# Mutating an antibody Fv against a DUF771 domain-containing protein

The target, a DUF771 domain-containing protein from Paenibacillaceae (possibly one domain of it): MEERTEFKIIIDPKYIRQLIEDETRRLLQDKGPGMWWDLKRLEAETCRKRDWLLENVLLNPAFKEQMQFITNNCEGGRWMFRGLEMQRFLDEHFHDLNRPR

The starting antibody Fv: VH: QVQLQQSGPELVKPGASVKISCKASGYTFTNDEANWVKQRPGQGLEWIGRINMQNGNTNYSEKFKGKATLTADKSSSTAYMHLSSLTSVDSAVYFCARYVLPTPDSDSETYWGQGTSVTVSS VL: DILLTQSPAILSVSPGERVSLSCRASQSIQEFLHWYQQRTNGSPRPLIKYASYLVSGIPSRFSGSGSGTDFTLNINSVESEDIADYFCQQTGSGVFTFGAGTKLELK

Backbone model:
């Protein structure tokens, strides 16, 4: 930008970095685990397909009590999950979820 | 294209046995079960049993224990059902259904064979 | 074995009507309930798996709902090609069972 002025515009790299970090944080807050998750979100977070999740997690008798707490609605495939609780569950059970049937 | 081909019609006498086959082609199944289902003329579907095609584990309906024996040939992707001591109540169409178990990367699928007619006549 | 009771046994409808078919289990099977269509002289065709999930290639006029013991198959606007027998199947135990079926016919 060529301007006739007595001022020089100096762009501070730290300021640009801070703007990028703030925008990144804002975008990530829209997808944070504190919200309710739908089943598509669970597929995305686990990188696993629906029917596998149904059989190995959501309808697995070993996890019945945890799933009753985590989900509010399982009627007719309208799954909703408490995002924080589901993330904690997945962190605790990752190795069990990789076991062969 | 996945295809399930069952063996052809059987006409047998009372007391005989038959062995029905169900061969899958057009896809390599890595984790699937063969289910067998009986249907008499004008009647509903009766589940006979299932066999895991990879390890040979079976589950049977109580009604068909002693009547049906399920086996599998993993190398040819062929499931077999042996029916023994046939009587008139065994006359039916018998279906094979292959259930592909879900994996982390794919949803489940179910494929049905064309049915095999078994007629037991005196 | 888990008993599945389907009702009605026969349902007569006109094209374009909305219909609901019932399947009730003798004990809870969670969502391990599947629906099949069988046309005259045909093999069963998967419609719905896990109570509510439409099988790939099945028209969106089909839907399913329910959990536990009470399940429903809905056809939003019946077409002539939908004339068939409809069966529910449970896989909630190691021993599977079918319902007796509902015959859907045209008036």

The site combines helical residues of the target (Leu39, Arg50, Asp51, Trp52, Leu54, Glu55, Leu59) with loop residues (Cys47, Arg48, Lys49, Cys74, Gly77, Trp79). At the start, CDR-H3 lies along the stretch from Arg48 to Glu55, CDR-L1 meets Leu59 and Trp79, and CDR-L2 reaches from Asp51 to Gly77.

Antibody residues carry H: for the heavy chain or L: for the light, numbered sequentially along each chain, and target residues have no prefix. Every structure and outcome here is a computational prediction, not a measurement. Each trial is compared with the working design, the best found up to that point.

## Trial 1: What does arginine in place of L:Tyr53 do?

The modelled interaction gets weaker, and the mutation is dropped. In CDR-L2, the tyrosine rests against Leu39, Arg50, Leu54 and Gly77 and hydrogen-bonds to the Gly77 backbone. The variant cannot be placed reliably, so its contacts are unknown. A flexible, positive side chain probably suits leucines and a neighboring arginine less well than a ring does.

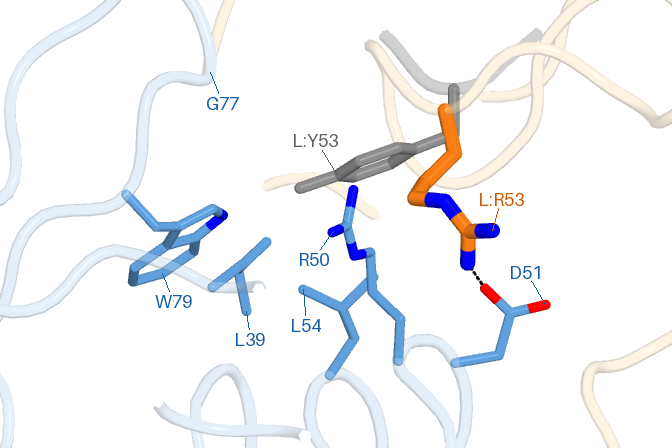
Arginine in place of L:Tyr53 near Leu39, Arg50, Leu54 and Gly77, with the old side chain gray, the new one orange and target residues blue. Each close-up shows one of several predicted models, with close polar atoms joined by dashes; only those that persist from model to model count as bonds in the text.

## Trial 2: What about histidine in place of L:Phe32, with glutamate in place of L:Tyr53?

This pair scores far below the working design and is discarded. The phenylalanine in CDR-L1 lies against Leu59 and the tyrosine against Leu39 and Leu54, while the variant yields no dependable binding geometry. More polar side chains plausibly fit these leucines poorly, though the two effects cannot be separated.

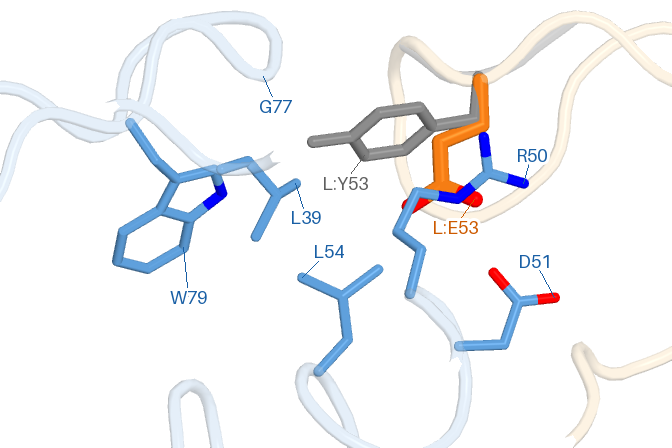
Glutamate in place of L:Tyr53, laid onto the earlier design's pose near Leu39, Arg50, Leu54 and Gly77.

## Trial 3: How does alanine in place of H:Pro102 fare?

It is expected to reduce affinity, so proline stays. This CDR-H3 proline sits against Asp51, Trp52 and Glu55, and with alanine the arrangement of the complex becomes uncertain. Proline both stiffens a loop and offers a nonpolar ring to tryptophan, and either loss could matter.

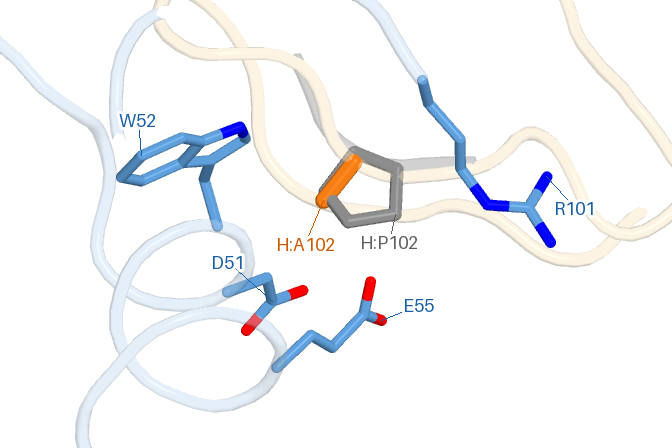
Alanine in place of H:Pro102 beside Asp51, Trp52 and Glu55.

## Trial 4: What follows from histidine in place of H:Asn52, with tyrosine in place of L:Ser52?

The modelled interaction gets stronger, and both mutations enter the working design. H:52, in CDR-H2, has no consistent target contact with either side chain. In CDR-L2, serine touches Gly76 and hydrogen-bonds to the backbone of Gly76 and Gly77, whereas tyrosine gives up that bonding and lies against both glycines. Elsewhere, H:Ser108 loses its packing against Asp51, and L:Glu31 its contact with Trp79.

Glycines leave the backbone open to a flat ring, which could explain the gain, but neither mutation is tested alone.

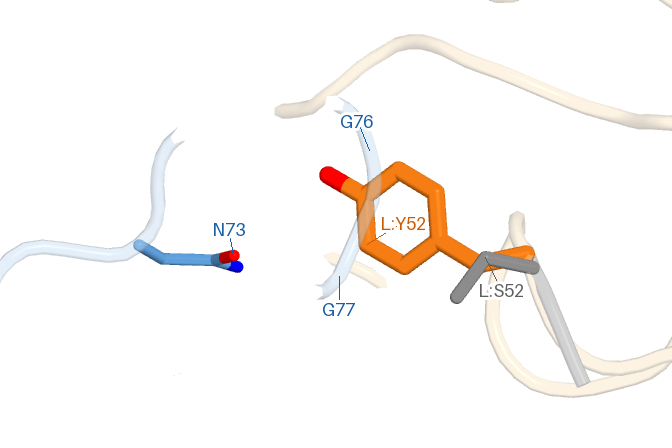
Tyrosine in place of L:Ser52 beside Asn73, Gly76 and Gly77.

## Trial 5: What does methionine in place of L:Glu31 do?

It is expected to enhance affinity and is carried forward. In the working design, this CDR-L1 glutamate contacts only Leu59. Methionine reaches Leu59, Cys74 and Trp79, although H:Pro102 slips away from Glu55. A flexible, nonpolar side chain probably fits this hydrophobic patch better than a carboxylate, which is costly to strip of water.

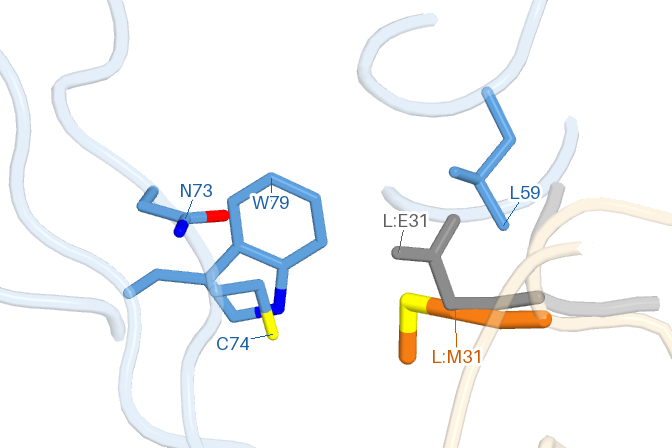
Methionine in place of L:Glu31 among Leu59, Asn73, Cys74 and Trp79.

## Trial 6: How does serine in place of H:Thr103 compare?

The two score about the same, and threonine stays. Either side chain only grazes Lys49 and Trp52 from CDR-H3, so threonine's extra methyl group seems to contribute little. H:Pro102 regains its contact with Glu55, to no evident benefit.

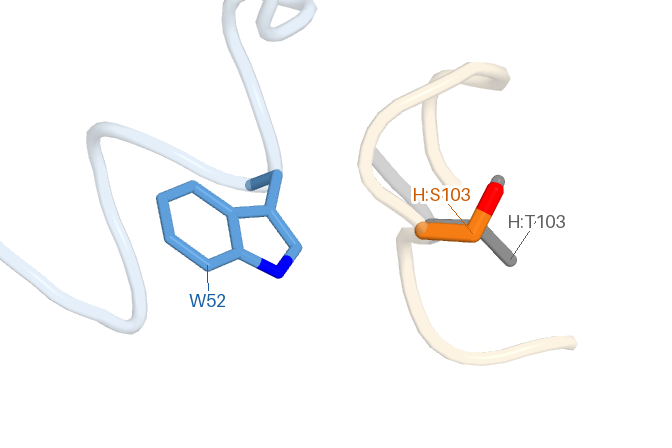
Serine in place of H:Thr103 near Trp52.

## Trial 7: What about glutamate in place of H:Asp105, with tyrosine in place of L:Met31?

The combination is computed to be unfavorable and is set aside. Both acids at H:105, in CDR-H3, merely brush Lys49. Tyrosine keeps methionine's contacts with Leu59, Cys74 and Trp79 and adds a hydrogen bond to the Cys74 backbone. These contacts do not explain the decline, and either mutation could be responsible.

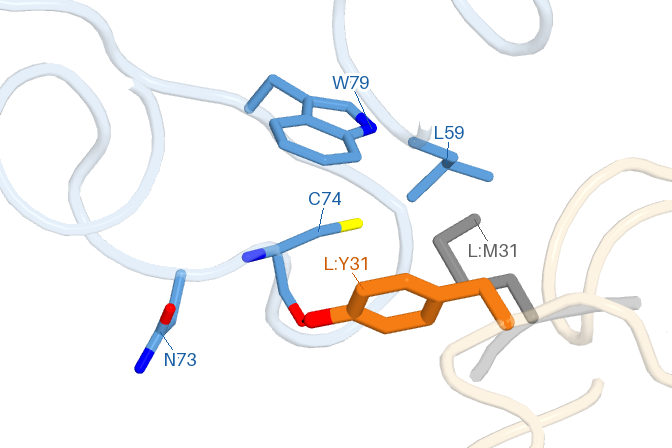
Tyrosine in place of L:Met31 among Leu59, Asn73, Cys74 and Trp79.

## Trial 8: What does glutamate in place of L:Val55 do?

The modelled interaction is essentially unchanged, and valine is retained. Neither residue at this CDR-L2 position keeps in contact with the target, so the added charge apparently has nothing to act on.

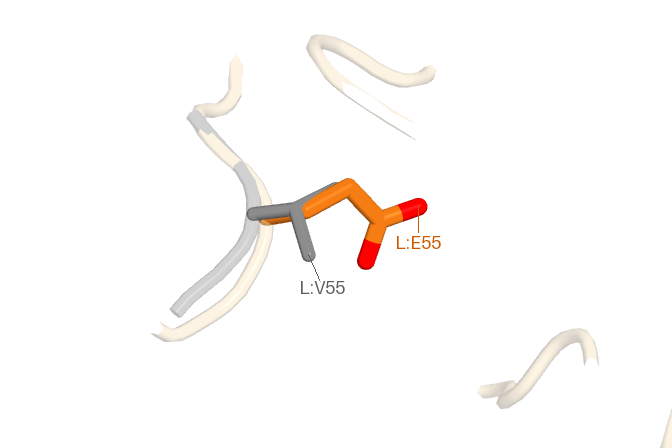
Glutamate in place of L:Val55, with no target residue close enough to be drawn.

## Trial 9: What follows from glutamate in place of H:Pro104, with serine in place of L:Tyr52?

The modelled interaction gets much weaker, and neither mutation is kept. In CDR-H3, glutamate preserves proline's contact with Arg48 and its backbone hydrogen bond to Lys49, but loses Trp52. Serine only skims Gly77, where tyrosine covers Gly76 and Gly77. L:Tyr53 also loses its bond to the Gly77 backbone, while H:Asp107 gains a salt bridge with Arg50.

Thinner packing on both chains may outweigh the new ion pair, but each mutation's share is unknown.

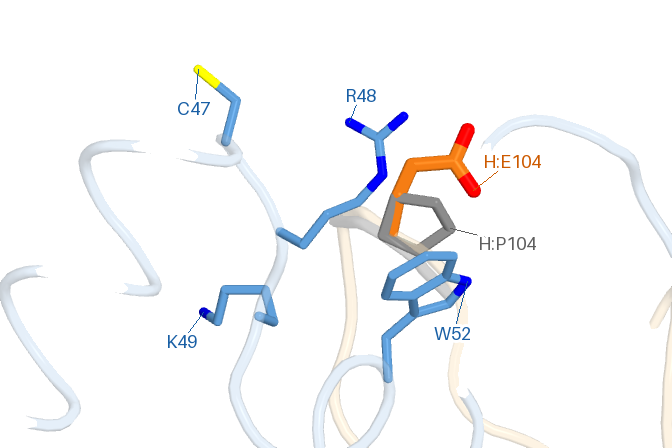
Glutamate in place of H:Pro104 near Cys47, Arg48, Lys49 and Trp52.

## Trial 10: How does methionine in place of L:Tyr53 fare?

It scores below the working design, so tyrosine remains. Methionine still lies against Arg50 and Leu54, but loses tyrosine's contact with Gly77 and its hydrogen bonds to Trp79 and the Gly77 backbone. L:Met31 also lets go of Cys74. New contacts with Glu55 from H:Tyr99, H:Pro102 and L:Phe32 do not compensate.

Taken with the arginine and glutamate variants, this suggests that the position wants a ring and a hydroxyl together.

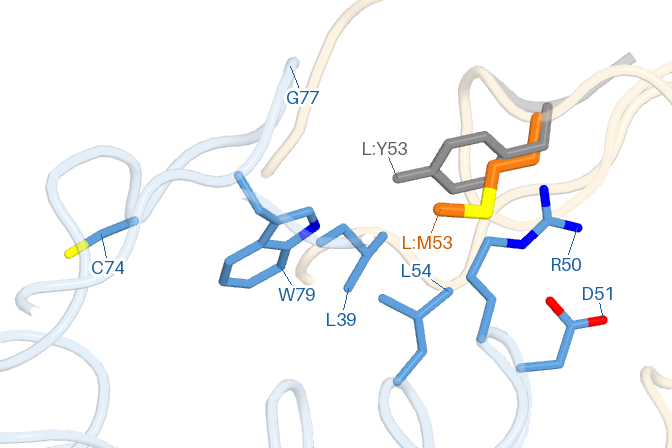
Methionine in place of L:Tyr53 near Arg50, Leu54, Gly77 and Trp79.

## Trial 11: What does glycine in place of H:Pro104 do?

Predicted affinity holds about level, and proline stays. Glycine gives up the contacts with Arg48 and Trp52 but keeps the backbone hydrogen bond to Lys49. Elsewhere, L:Tyr52 loses Gly76, and L:Tyr53 its bond to Gly77. The proline ring thus seems dispensable, so losing the Trp52 contact is unlikely by itself to explain the large drop in trial 9.

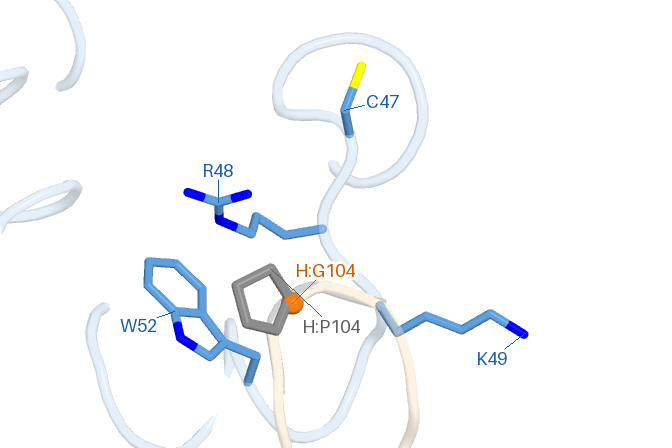
Glycine in place of H:Pro104 near Cys47, Arg48, Lys49 and Trp52.

## Trial 12: What about isoleucine in place of H:Thr103, with asparagine in place of H:Asp107?

Together they are expected to reduce affinity sharply, and both are dropped. The threonine is peripheral, but the CDR-H3 aspartate lies against Lys49 and Asp51 and hydrogen-bonds to the backbone of Arg50 and Asp51. The variant has no trustworthy placement on the target.

Despite the like charge of Asp51, a carboxylate may suit these backbone NH groups and basic neighbors better than an amide does. The bulkier isoleucine could also be at fault.

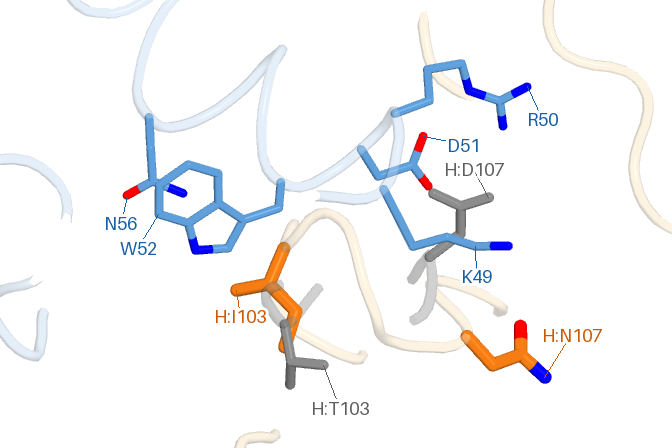
Asparagine in place of H:Asp107 and isoleucine in place of H:Thr103, laid onto the earlier design's pose near Lys49, Arg50, Asp51 and Trp52.

## Trial 13: What follows from tryptophan in place of L:Tyr50, with threonine in place of L:Tyr52?

The pair is computed to be strongly unfavorable and is not adopted. In CDR-L2, L:Tyr50 rests against Asp51, Leu54 and Glu55 and hydrogen-bonds to Glu55, while L:Tyr52 covers Gly76 and Gly77. How the variant would sit is unresolved. Tryptophan is larger and lacks the hydroxyl, and threonine has no ring to lay over the glycines, so either might contribute.

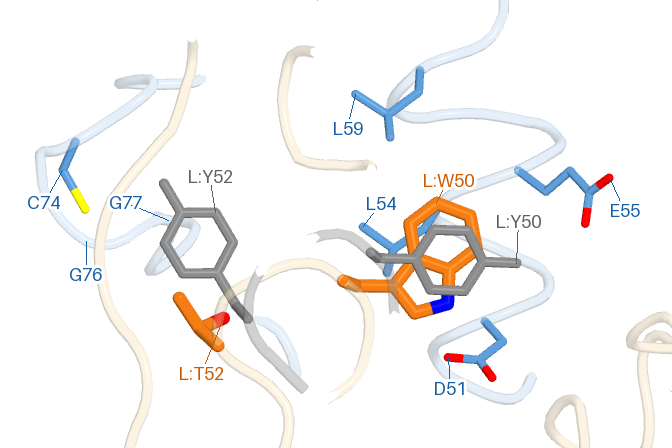
Tryptophan in place of L:Tyr50 and threonine in place of L:Tyr52 near Asp51, Leu54, Glu55, Gly76 and Gly77.

## Trial 14: How does glutamine in place of L:Met31, with serine in place of L:Tyr52, compare?

This variant scores below the working design, which stands. Glutamine keeps Trp79 but loses Leu59 and Cys74, and serine again makes only glancing contact with Gly77. H:Pro102 picks up Glu55 and L:Tyr53 picks up Leu39. The decline is consistent with polar side chains covering this surface less well, though it isolates neither mutation.

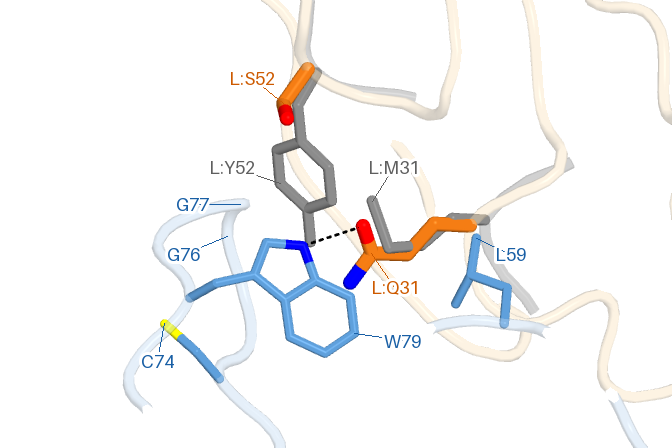
Glutamine in place of L:Met31 and serine in place of L:Tyr52 near Leu59, Cys74, Gly76, Gly77 and Trp79.

## Trial 15: What does leucine in place of H:Asp105 do?

The modelled interaction becomes far weaker, and aspartate stays. With leucine, the prediction settles on no reliable complex. The aspartate's slight contact with Lys49 does not account for so large a loss. It may help shape CDR-H3 or provide longer-range attraction to the basic stretch from Arg48 to Arg50.

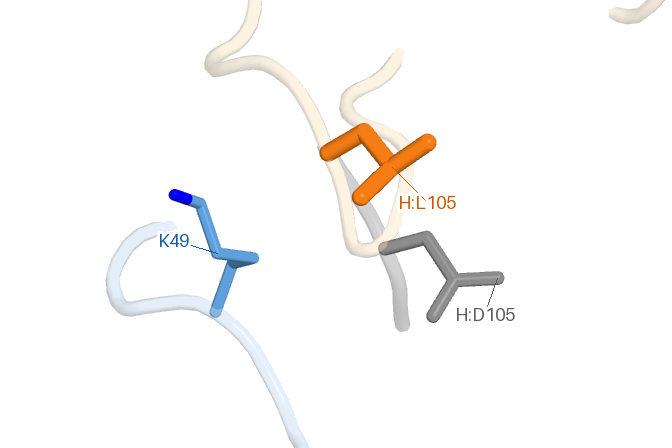
Leucine in place of H:Asp105, laid onto the earlier design's pose near Lys49.

## Trial 16: How does arginine in place of H:Tyr99 fare?

It scores above the working design and is carried forward. This CDR-H3 tyrosine, hydrogen-bonded to Glu55 at the start, by now only grazes it. Arginine forms a salt bridge with that glutamate, and the complementary charge is the likely source of the gain.

H:Pro102 and L:Phe32 also gain contact with Glu55, and H:Asp107 pairs with Arg50. Meanwhile, L:Tyr52 loses Gly76, and L:Tyr53 its bond to the Gly77 backbone.

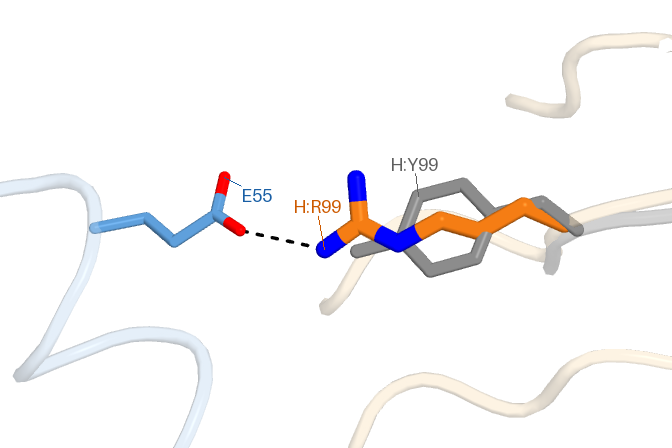
Arginine in place of H:Tyr99 beside Glu55.

## Trial 17: What does serine in place of H:Thr103 do in this working design?

It is computed to be roughly neutral, as before, and threonine is kept. Both side chains remain at the fringe of Lys49 and Trp52. H:Asp107 gains contact with Lys49 without appreciably changing the outcome.

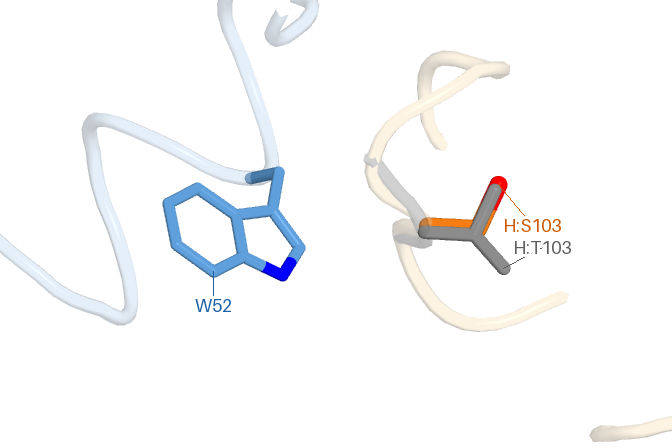
Serine in place of H:Thr103 next to Trp52.

## Which design is best overall?

The design from trial 16 scores far above the start, and its interface is predicted with confidence. It carries histidine in place of H:Asn52, arginine in place of H:Tyr99, methionine in place of L:Glu31 and tyrosine in place of L:Ser52.

Its sequence: VH: QVQLQQSGPELVKPGASVKISCKASGYTFTNDEANWVKQRPGQGLEWIGRIHMQNGNTNYSEKFKGKATLTADKSSSTAYMHLSSLTSVDSAVYFCARRVLPTPDSDSETYWGQGTSVTVSS VL: DILLTQSPAILSVSPGERVSLSCRASQSIQMFLHWYQQRTNGSPRPLIKYAYYLVSGIPSRFSGSGSGTDFTLNINSVESEDIADYFCQQTGSGVFTFGAGTKLELK

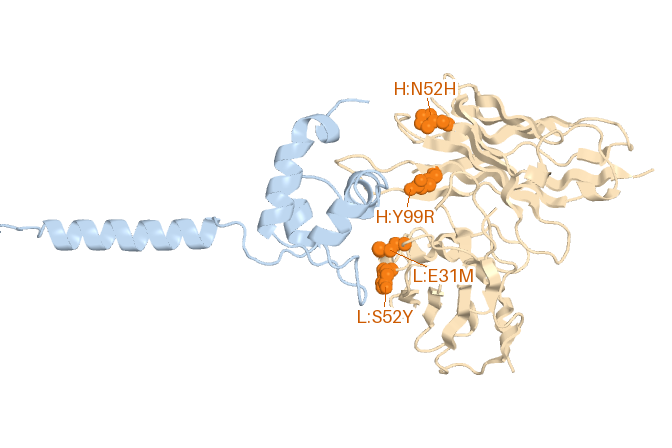
The whole final complex, with the target pale blue, the binder pale orange and the side chains that differ from the start as orange spheres.

## What does this target want from a binder?

Along the charged stretch from Arg48 to Glu55, the predictions favor arginine at H:99 to pair with Glu55, proline at H:102 against Trp52, and aspartate at H:105. They also retain H:Asp107, which meets Arg50 and the nearby backbone, and L:Tyr50, which bonds to Glu55, though neither is changed alone. H:Ser108 and the framework residue L:Lys49 engage Asp51 but are untested.

Around the leucines and the Cys74 to Trp79 loop, the predictions favor nonpolar and aromatic side chains. Methionine at L:31 spans Leu59, Cys74 and Trp79, and tyrosine at L:53 lies against Arg50 and Leu54 while bonding to Trp79. With less certainty, they favor phenylalanine at L:32 against Leu59 and tyrosine at L:52 against Cys74 and Gly77.

Serine at H:103, glycine at H:104 and glutamate at L:55 appear tolerated. The predictions argue against a charge at L:31, arginine or methionine at L:53, alanine at H:102 and leucine at H:105, a position that matters more than its faint contact suggests.